Substitutions in a minibinder against the Vps17 PX domain

The target is the PX domain of vacuolar protein sorting-associated protein 17 from Schizosaccharomyces pombe.

Target sequence: GPFLRIRIVDIEAENSKDPVIKMNVQTTLPAYRSKLYKNVRRTHAEFKKFAKYLISTHPECLIPAVPEAKTSVSSGIKEDLIYLKSGLQSWLNYVSTNPNLLYDPELQLFVESDYGYS

Starting minibinder sequence: LMMLLLNILSKALKYMTPKEKKQLNEEVNKKLKGKLKEKKPDDPGFEEQKKDFIKIAKDLQKFLKRITKKSKHKKEIMKIAEEAIEEIKKA

Predicted starting complex, target first:
């Protein structure tokens, strides 16, 4: 059946406050411009903005919070990124497999926007 | 484990008032704070994470019992809450 699959392939943490998440996307959904998107880049702040949209727009869904980007500055930045990657992957899997969210045009914009998401 | 919990609990939303839905969503996000790393069943620490999620599911069951005390759909809601606990135990 129709699907949207989003896989995080890297997190760039040069700015530890607002990491950039790189994703590969595969979809069969006909509204999308392509079936494959490689290295889609979205910042953590963009994830939070999209999550706020989902919460306000979909009261019929339980929308989990986006995981926070930072913990201690002096410790385990690699461990923080592993947790962030895993949490964001779970968040994306939930959103992209939820039939109430799958067809939301804002999710399409989040995936397809050429100059980031706003 | 998060997806399993959320997918099951979402089934209760059709039995809940808008106020109850908002309360549940807020409580779910409070309980899931800091719990976002998913482990696969074969990963080290999966059983510890599973115990954490069983506790979360039980806490959410108690929360649901409290906020749906006067709901005419309390039976359906509480059945779904119990299902969430049982499915996590089986995971």
């Amino acid at each position: 059946g129709p699907f949207l699959r989003i896989r995080i392939v890297d997190i760039e943490a040069e700015n530890s406050k607002d990491p950039v998440i790189k994703m590969n996307v595969q979809t069969t959904l006909p509204a999308y411009r392509s079936k494959l998107y490689k290295n889609v880049r979205r910042t953590h702040a963009e994830f939070k903005k999209f999550a706020k949209y989902l919460i306000s727009t979909h009261p019929e869904c339980l929308i989990p919070a986006v995981p926070e980007a930072k913990t201690s500055v002096s410790s385990g930045i690699k461990e923080d990124l592993i947790y962030l990657k895993s949490g964001l992957q779970s968040w994306l899997n939930y959103v992209s497999t939820n039939p109430n969210l799958l067809y939301d045009p804002e999710l399409q914009l989040f995936v397809e926007s050429d100059y980031g998401y706003s | 484990l998060m997806m399993l919990l959320l997918n099951i609990l979402s089934k209760a939303l059709k039995y809940m008032t808008p106020k109850e839905k908002k309360q549940l969503n807020e409580e779910v996000n409070k309980k899931l704070k800091g719990k976002l790393k998913e482990k696969k069943p074969d990963d080290p620490g999966f059983e510890e994470q599973k115990k954490d999620f069983i506790k979360i599911a039980k806490d959410l069951q108690k929360f649901l019992k409290r906020i749906t005390k006067k709901s005419k759909h309390k039976k359906e809601i509480m059945k779904i809450a119990e299902e969430a606990i049982e499915e996590i135990k089986k995971a």

All structures and effects described here come from comparing computational predictions, and none has been measured.

1. Leu6Phe enlarges a residue in binder helix 1 that rests against target Leu62, Pro64 and Tyr94. The substitution is predicted to be neutral, so the starting design remains the template. Phe6 reaches the same three residues, while binder Asn25 loses its hydrogen bond to the target Ile63 backbone. The hydrophobic patch seems to accept a ring without net gain.

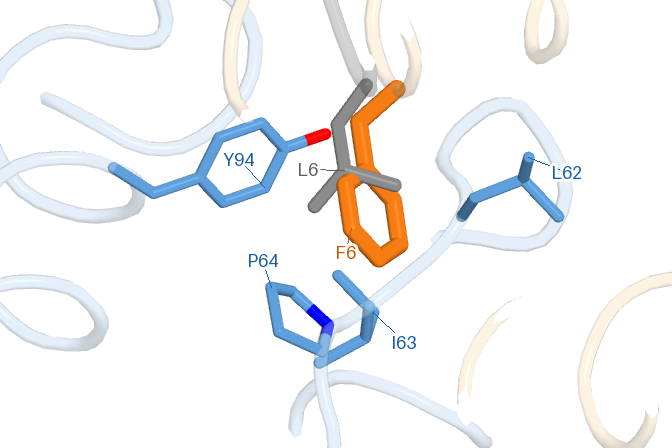
Leu6Phe with target Leu62, Ile63, Pro64 and Tyr94, showing the old side chain in gray, the new one in orange and target residues in blue. These views use one predicted model apiece and draw its polar contacts as dashes; the discussion ignores those that don't recur across predictions.

2. Asn29Gln lengthens an amide in binder helix 2 that touches target Pro64 and hydrogen-bonds to the backbone of Ile63 and Ala65. Predicted affinity is essentially unchanged, and the template is kept. Gln29 retains the Ile63 bond but only lies against Ala65, and binder Leu36 gains contact with target Gly87. Added packing may offset the lost bond.

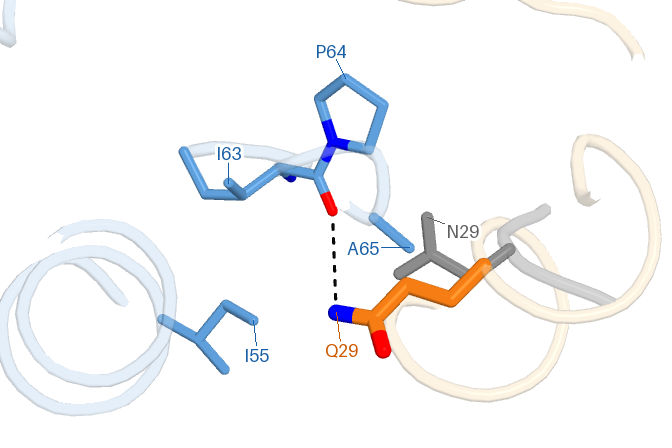
Asn29Gln with target Ile55, Ile63, Pro64 and Ala65.

3. Met2Lys places a charge in helix 1, where methionine lies against target Pro64 and Ser90. This variant is expected to be a far weaker binder. It cannot be placed reliably on the target, so its contacts are unknown. The cost of burying a charge beside proline is a plausible cause.

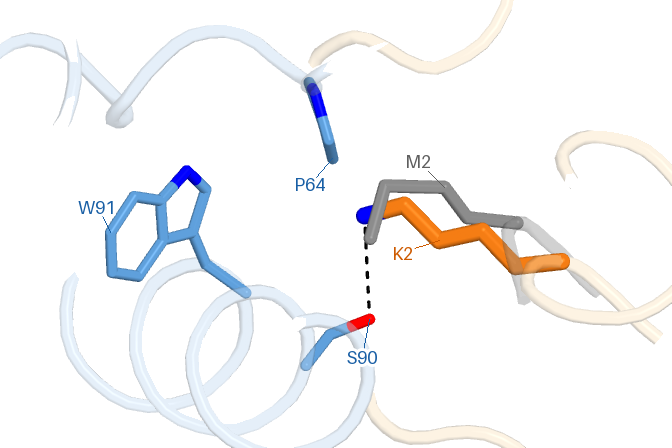
Met2Lys with target Pro64, Ser90 and Trp91.

4. Met2Ser exchanges the same methionine, beside target Pro64 and Ser90, for a small polar residue. Predicted binding is weaker, and the bound arrangement is again uncertain. Together with the lysine variant, this suggests that the site depends on a long nonpolar side chain.

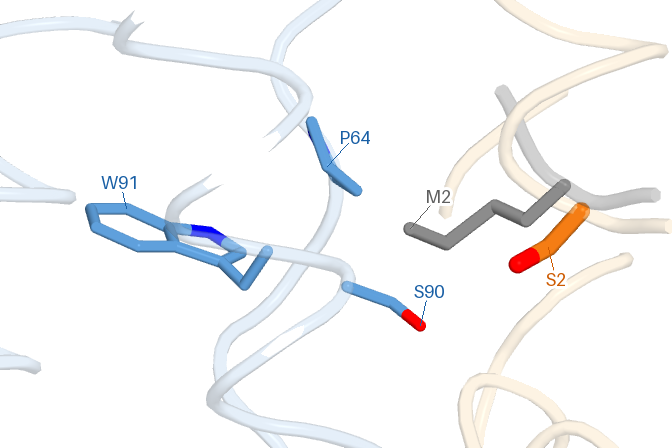
Met2Ser with target Pro64, Ser90 and Trp91.

5. Asn25Gln extends a helix 2 residue that contacts target Leu62 and hydrogen-bonds to the Ile63 backbone. Predicted affinity increases, and the variant becomes the template. Gln25 preserves both interactions and adds packing against target Ile55 and Ile63, although binder Asn29 loses its own bond to Ile63. The extra methylene probably lets the residue cover more nonpolar surface while still satisfying the backbone.

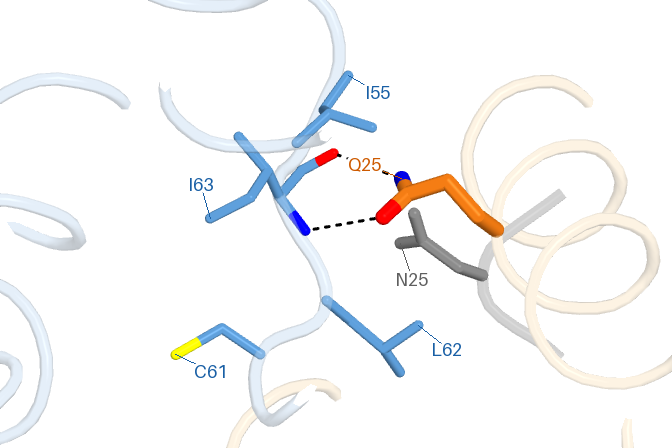
Asn25Gln with target Ile55, Cys61, Leu62 and Ile63.

6. Asn29Ser shortens a residue that now sits against target Pro64 and Ala65 and bonds to the Ala65 backbone. The variant underperforms in silico. Ser29 only grazes target Ile63 and Ala65, and binder Gln25 loses its packing against Ile63. Serine appears too short to maintain the backbone hydrogen bond.

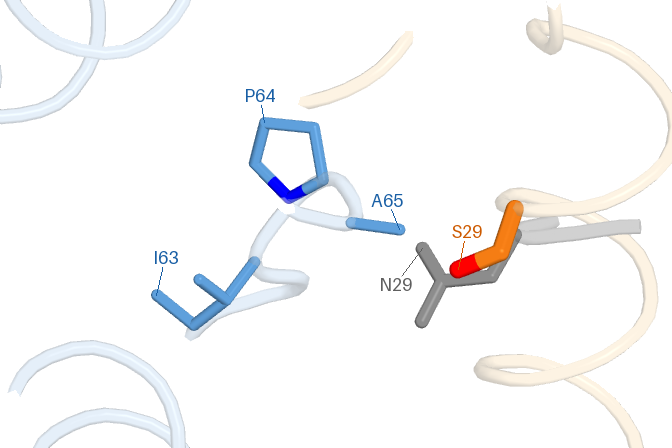
Asn29Ser with target Ile63, Pro64 and Ala65.

7. Leu36Tyr alters a binder loop residue that contacts target Pro67 and Gly87 and bonds through its own backbone to Ser90. The substitution is predicted to be deleterious. Tyr36 keeps these interactions and adds a hydrogen bond to the target Ala65 backbone, so the contacts do not explain the decline.

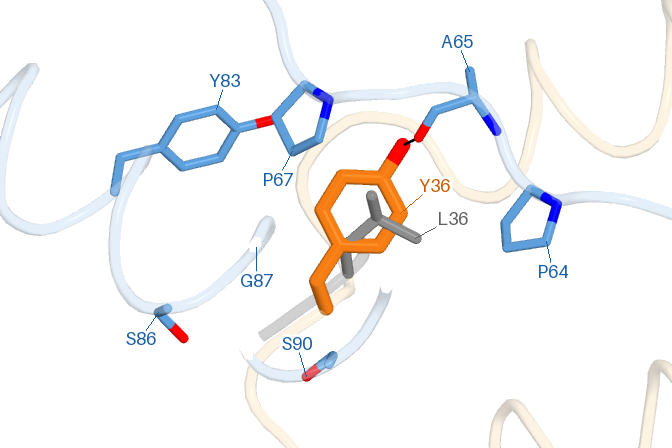
Leu36Tyr with target residues including Ala65, Pro67, Gly87 and Ser90.

8. Ser10Thr/Lys37Val changes a helix 1 serine bonded to the target Leu62 backbone and a loop lysine touching target Ser86. The variant outperforms the template in silico, and both substitutions are carried forward. Thr10 lacks the hydrogen bond and only brushes target Glu60, Cys61, Leu62 and Tyr94, whereas Val37 meets Tyr83 as well as Ser86. A compact nonpolar residue may suit that target helix, but neither substitution is tested alone, so the gain cannot be assigned.

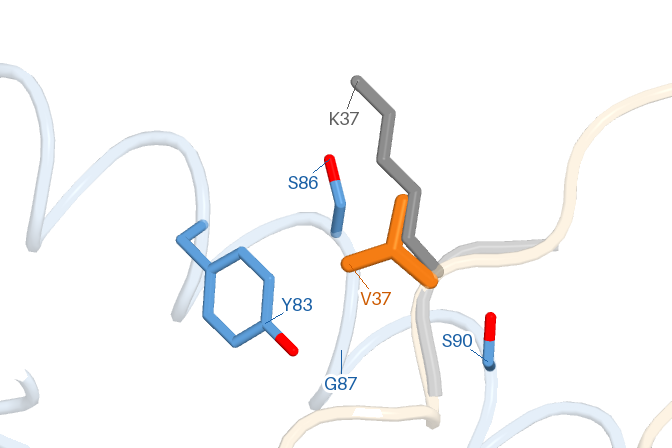
Lys37Val with target Tyr83, Ser86, Gly87 and Ser90.

9. Leu36Phe replaces the loop leucine next to target Pro67 and Gly87 with a nonpolar ring. Predicted affinity decreases. Phe36 retains those contacts and the backbone bond to target Ser90, and also reaches Pro64, Ala65 and Val66. As with tyrosine, extra contacts do not bring an improvement, perhaps because a rigid ring fits this site less comfortably than leucine.

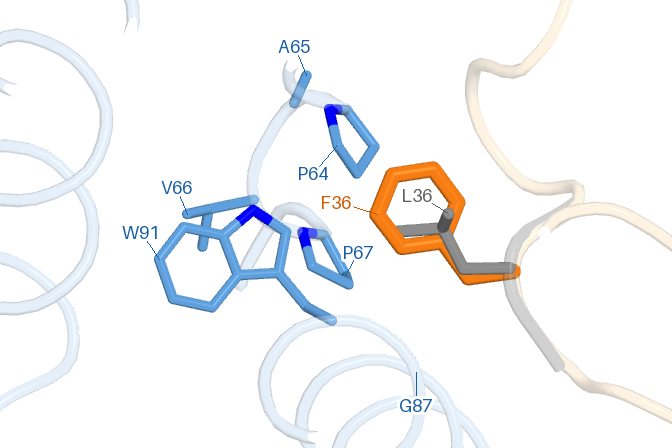
Leu36Phe with target Pro64, Ala65, Val66, Pro67, Gly87 and Trp91.

10. Leu6Val trims the helix 1 side chain that spans target Leu62, Pro64 and Tyr94. The result is expected to be a weaker binder. Val6 still meets Leu62 and Tyr94 but no longer reaches Pro64. Since phenylalanine keeps all three contacts and is tolerated, reach across the patch probably matters.

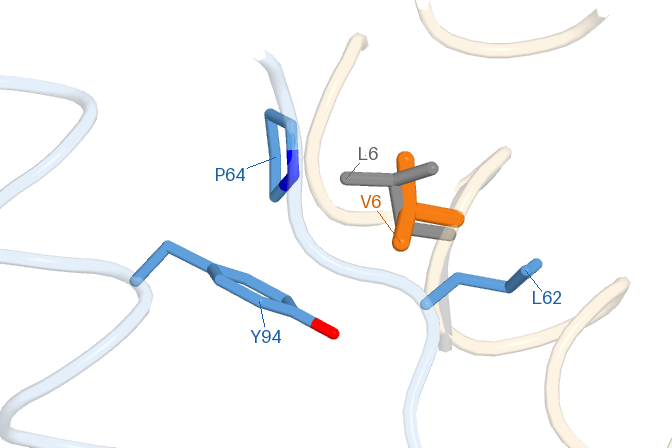
Leu6Val with target Leu62, Pro64 and Tyr94.

11. Thr10Trp introduces a bulky ring where threonine lightly contacts target Glu60, Cys61, Leu62 and Tyr94. Predicted binding is much weaker. Despite its size, Trp10 makes only marginal contact with target Glu60, Leu62 and Asn100. The indole apparently finds no pocket and may hinder the close approach that serine or threonine allows.

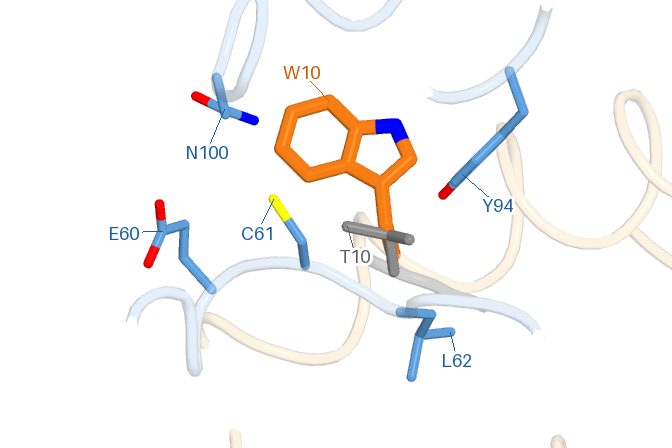
Thr10Trp with target Glu60, Cys61, Leu62, Tyr94 and Asn100.

12. Leu24Glu puts an acid in helix 2, in place of a leucine that leans on target Leu62. The variant performs about equally in silico and is not adopted. Glu24 also contacts Leu62, possibly through its methylene groups while the carboxylate stays solvated.

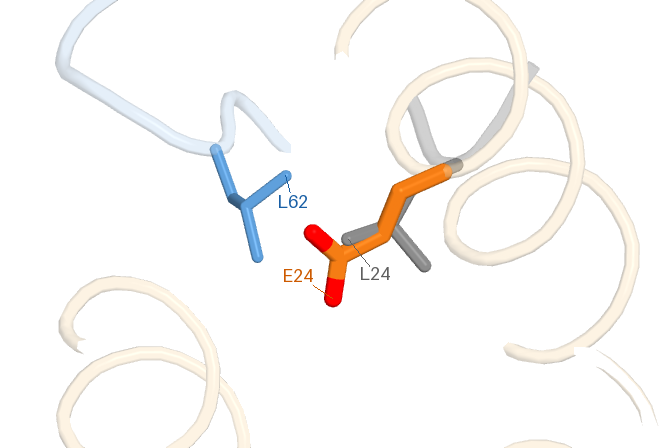
Leu24Glu with target Leu62.

13. Leu9Lys adds a positive charge at a helix 1 position that has only glancing contact with target Leu62. Predicted affinity decreases sharply. Lys9 touches Leu62 just as lightly, so direct contacts offer no explanation. The leucine may instead support the binder's own helical packing, or the charge may be poorly accommodated near the interface.

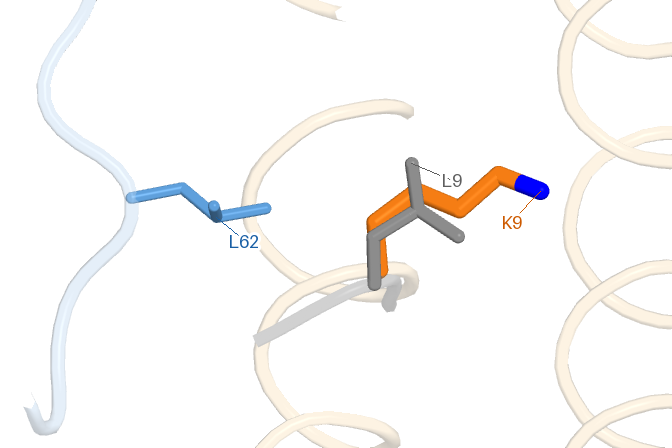
Leu9Lys with target Leu62.

14. Leu24Arg replaces the helix 2 leucine adjoining target Leu62 with a long basic residue. This is predicted to be strongly deleterious. Arg24 maintains the Leu62 contact, which leaves the loss unexplained. Because glutamate is tolerated, positive charge or greater size is a likelier cause than polarity itself.

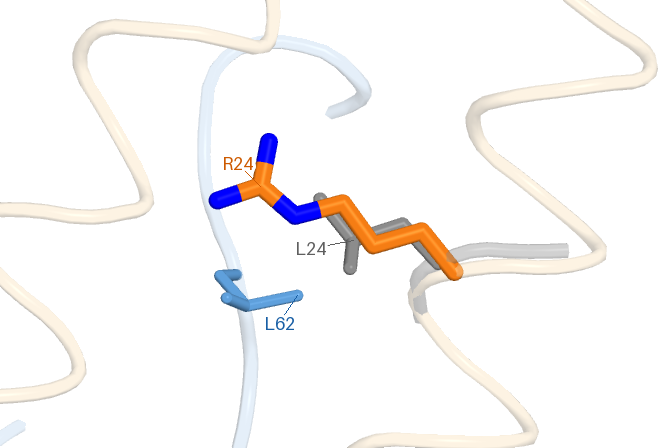
Leu24Arg with target Leu62.

15. Leu9Ile/Asn29Tyr changes both the leucine that skims target Leu62 and the asparagine that touches target Ala65 and bonds to its backbone. The variant underperforms by a wide margin in silico. Ile9 sits more firmly against Leu62, while Tyr29 contacts Ala65 without the hydrogen bond. Losing that bond may contribute, although this variant does not separate the two effects.

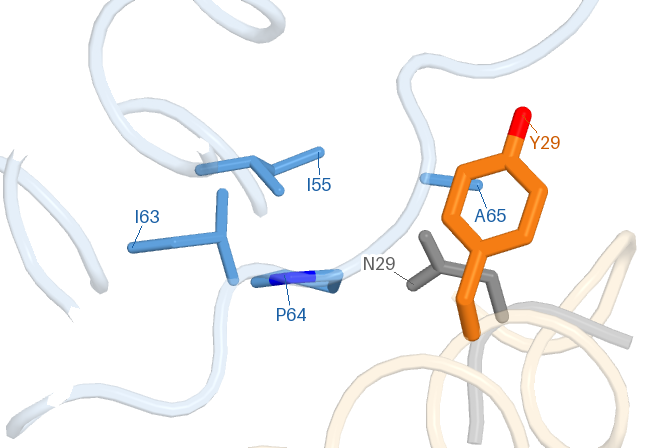
Asn29Tyr with target Ile55, Ile63, Pro64 and Ala65.

16. Asn29Phe replaces the amide bonded to the target Ala65 backbone, this time leaving binder Leu9 intact. Predicted binding is far weaker. Phe29 rests on Ala65, but its side chain cannot supply the hydrogen bond. A ring here is thus sufficient for a large predicted loss, which suggests that tyrosine could account for the preceding result.

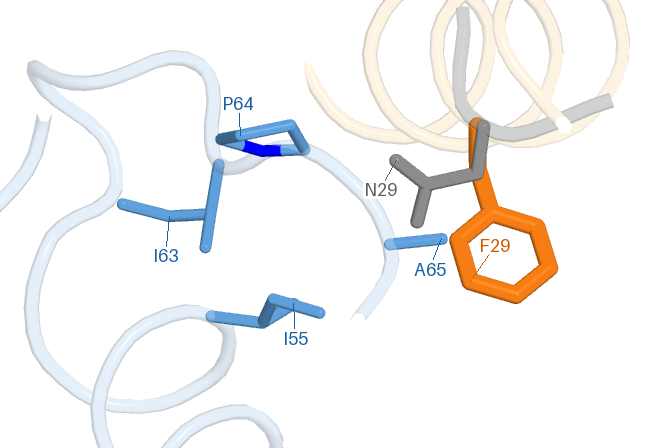
Asn29Phe with target Ile55, Ile63, Pro64 and Ala65.

17. Glu38Phe makes a loop residue aromatic where the template's glutamate scarcely reaches target Ser90. The variant is expected to be a weaker binder. Phe38 only skims target Ser86 and Ser90, so it probably trades a well-solvated charge for an exposed hydrophobic group.

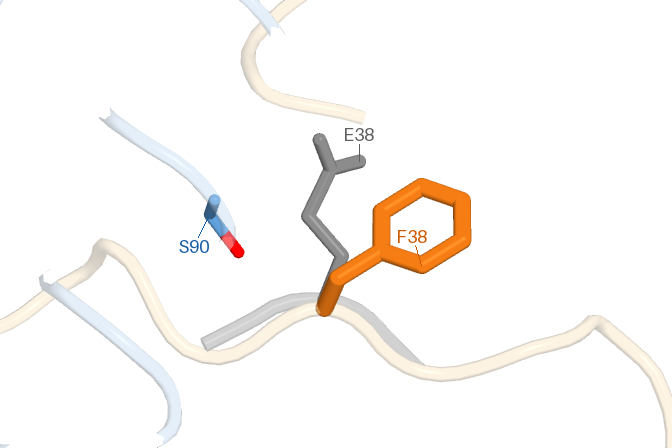
Glu38Phe with target Ser90.

18. Asn29Gln recurs in a template that now carries Thr10, Gln25 and Val37, and in which Asn29 contacts target Ala65 and bonds to its backbone. Predicted binding is stronger, and this variant becomes the template. Gln29 bonds to the target Ile63 backbone and lies against Pro64 and Ala65, while binder Lys21 gains contact with target Pro59. The contrast with variant 2 may arise because the starting asparagine already engages Ile63 and Pro64, whereas here glutamine restores those interactions. A neutral substitution can therefore merit retesting once its neighbors change.

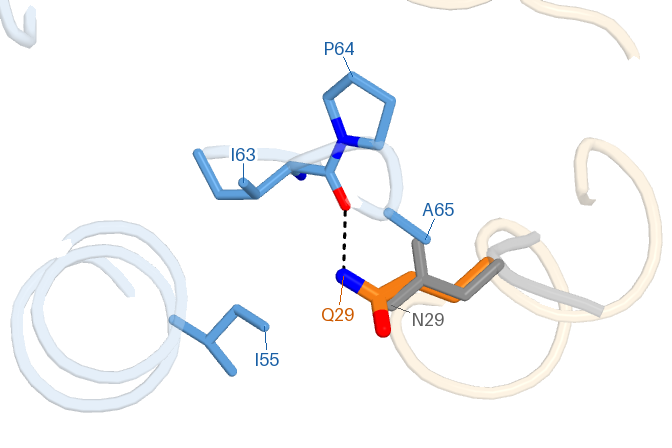
Asn29Gln with target Ile55, Ile63, Pro64 and Ala65.

19. Leu9Arg brings a guanidinium group to the helix 1 position at the edge of target Leu62. Predicted affinity decreases greatly, and no reliable bound arrangement emerges. The result parallels that for lysine and supports the inference that this position tolerates long, positively charged side chains poorly.

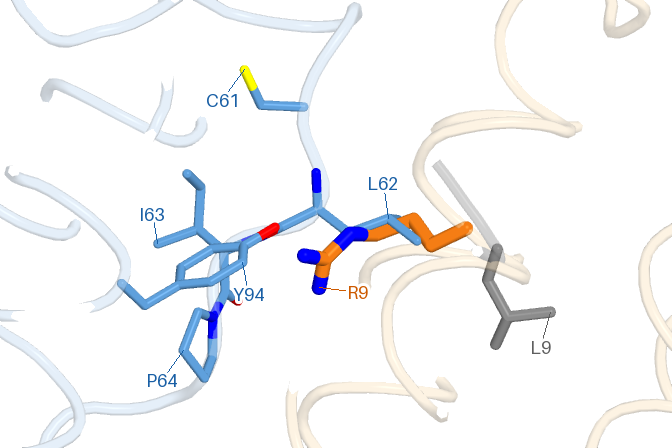
Leu9Arg laid onto the earlier design's pose, with target Cys61, Leu62, Ile63, Pro64 and Tyr94.

The best design overall is variant 18, which carries Ser10Thr/Asn25Gln/Asn29Gln/Lys37Val. It is expected to be a far stronger binder than the starting design, and its interface is modelled with confidence.

Final sequence: LMMLLLNILTKALKYMTPKEKKQLQEEVQKKLKGKLVEKKPDDPGFEEQKKDFIKIAKDLQKFLKRITKKSKHKKEIMKIAEEAIEEIKKA

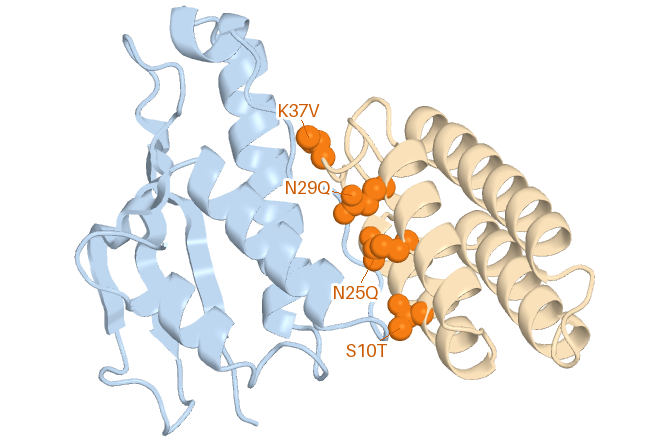
The final complex, with the target in pale blue, the binder in pale orange and side chains that differ from the start as orange spheres.

The predictions favor a binder that covers the target loop from Pro59 to Pro67 and the adjacent helix with nonpolar side chains, while offering amides to the exposed loop backbone. In binder helix 1, this means methionine at position 2 against target Pro64 and Ser90, and leucine or phenylalanine at position 6 to span target Pro64 and Tyr94. In helix 2, glutamines at positions 25 and 29 are favored together, each bonding to the target Ile63 backbone. The binder loop is best served by leucine at position 36, near target Pro64, Pro67 and Trp91. Binder Val37, against target Tyr83 and Ser86, is supported only in combination with Thr10. Binder Met3, Leu13, Lys21 and Val28 also make contacts but remain untested.

The predictions disfavor lysine or serine at binder position 2, shortening at 6, positive charge at 9 or 24, and serine at 29, although glutamate is tolerated at 24. They also disfavor the aromatic residues tried at 10, 29, 36 and 38, even where a ring adds contacts.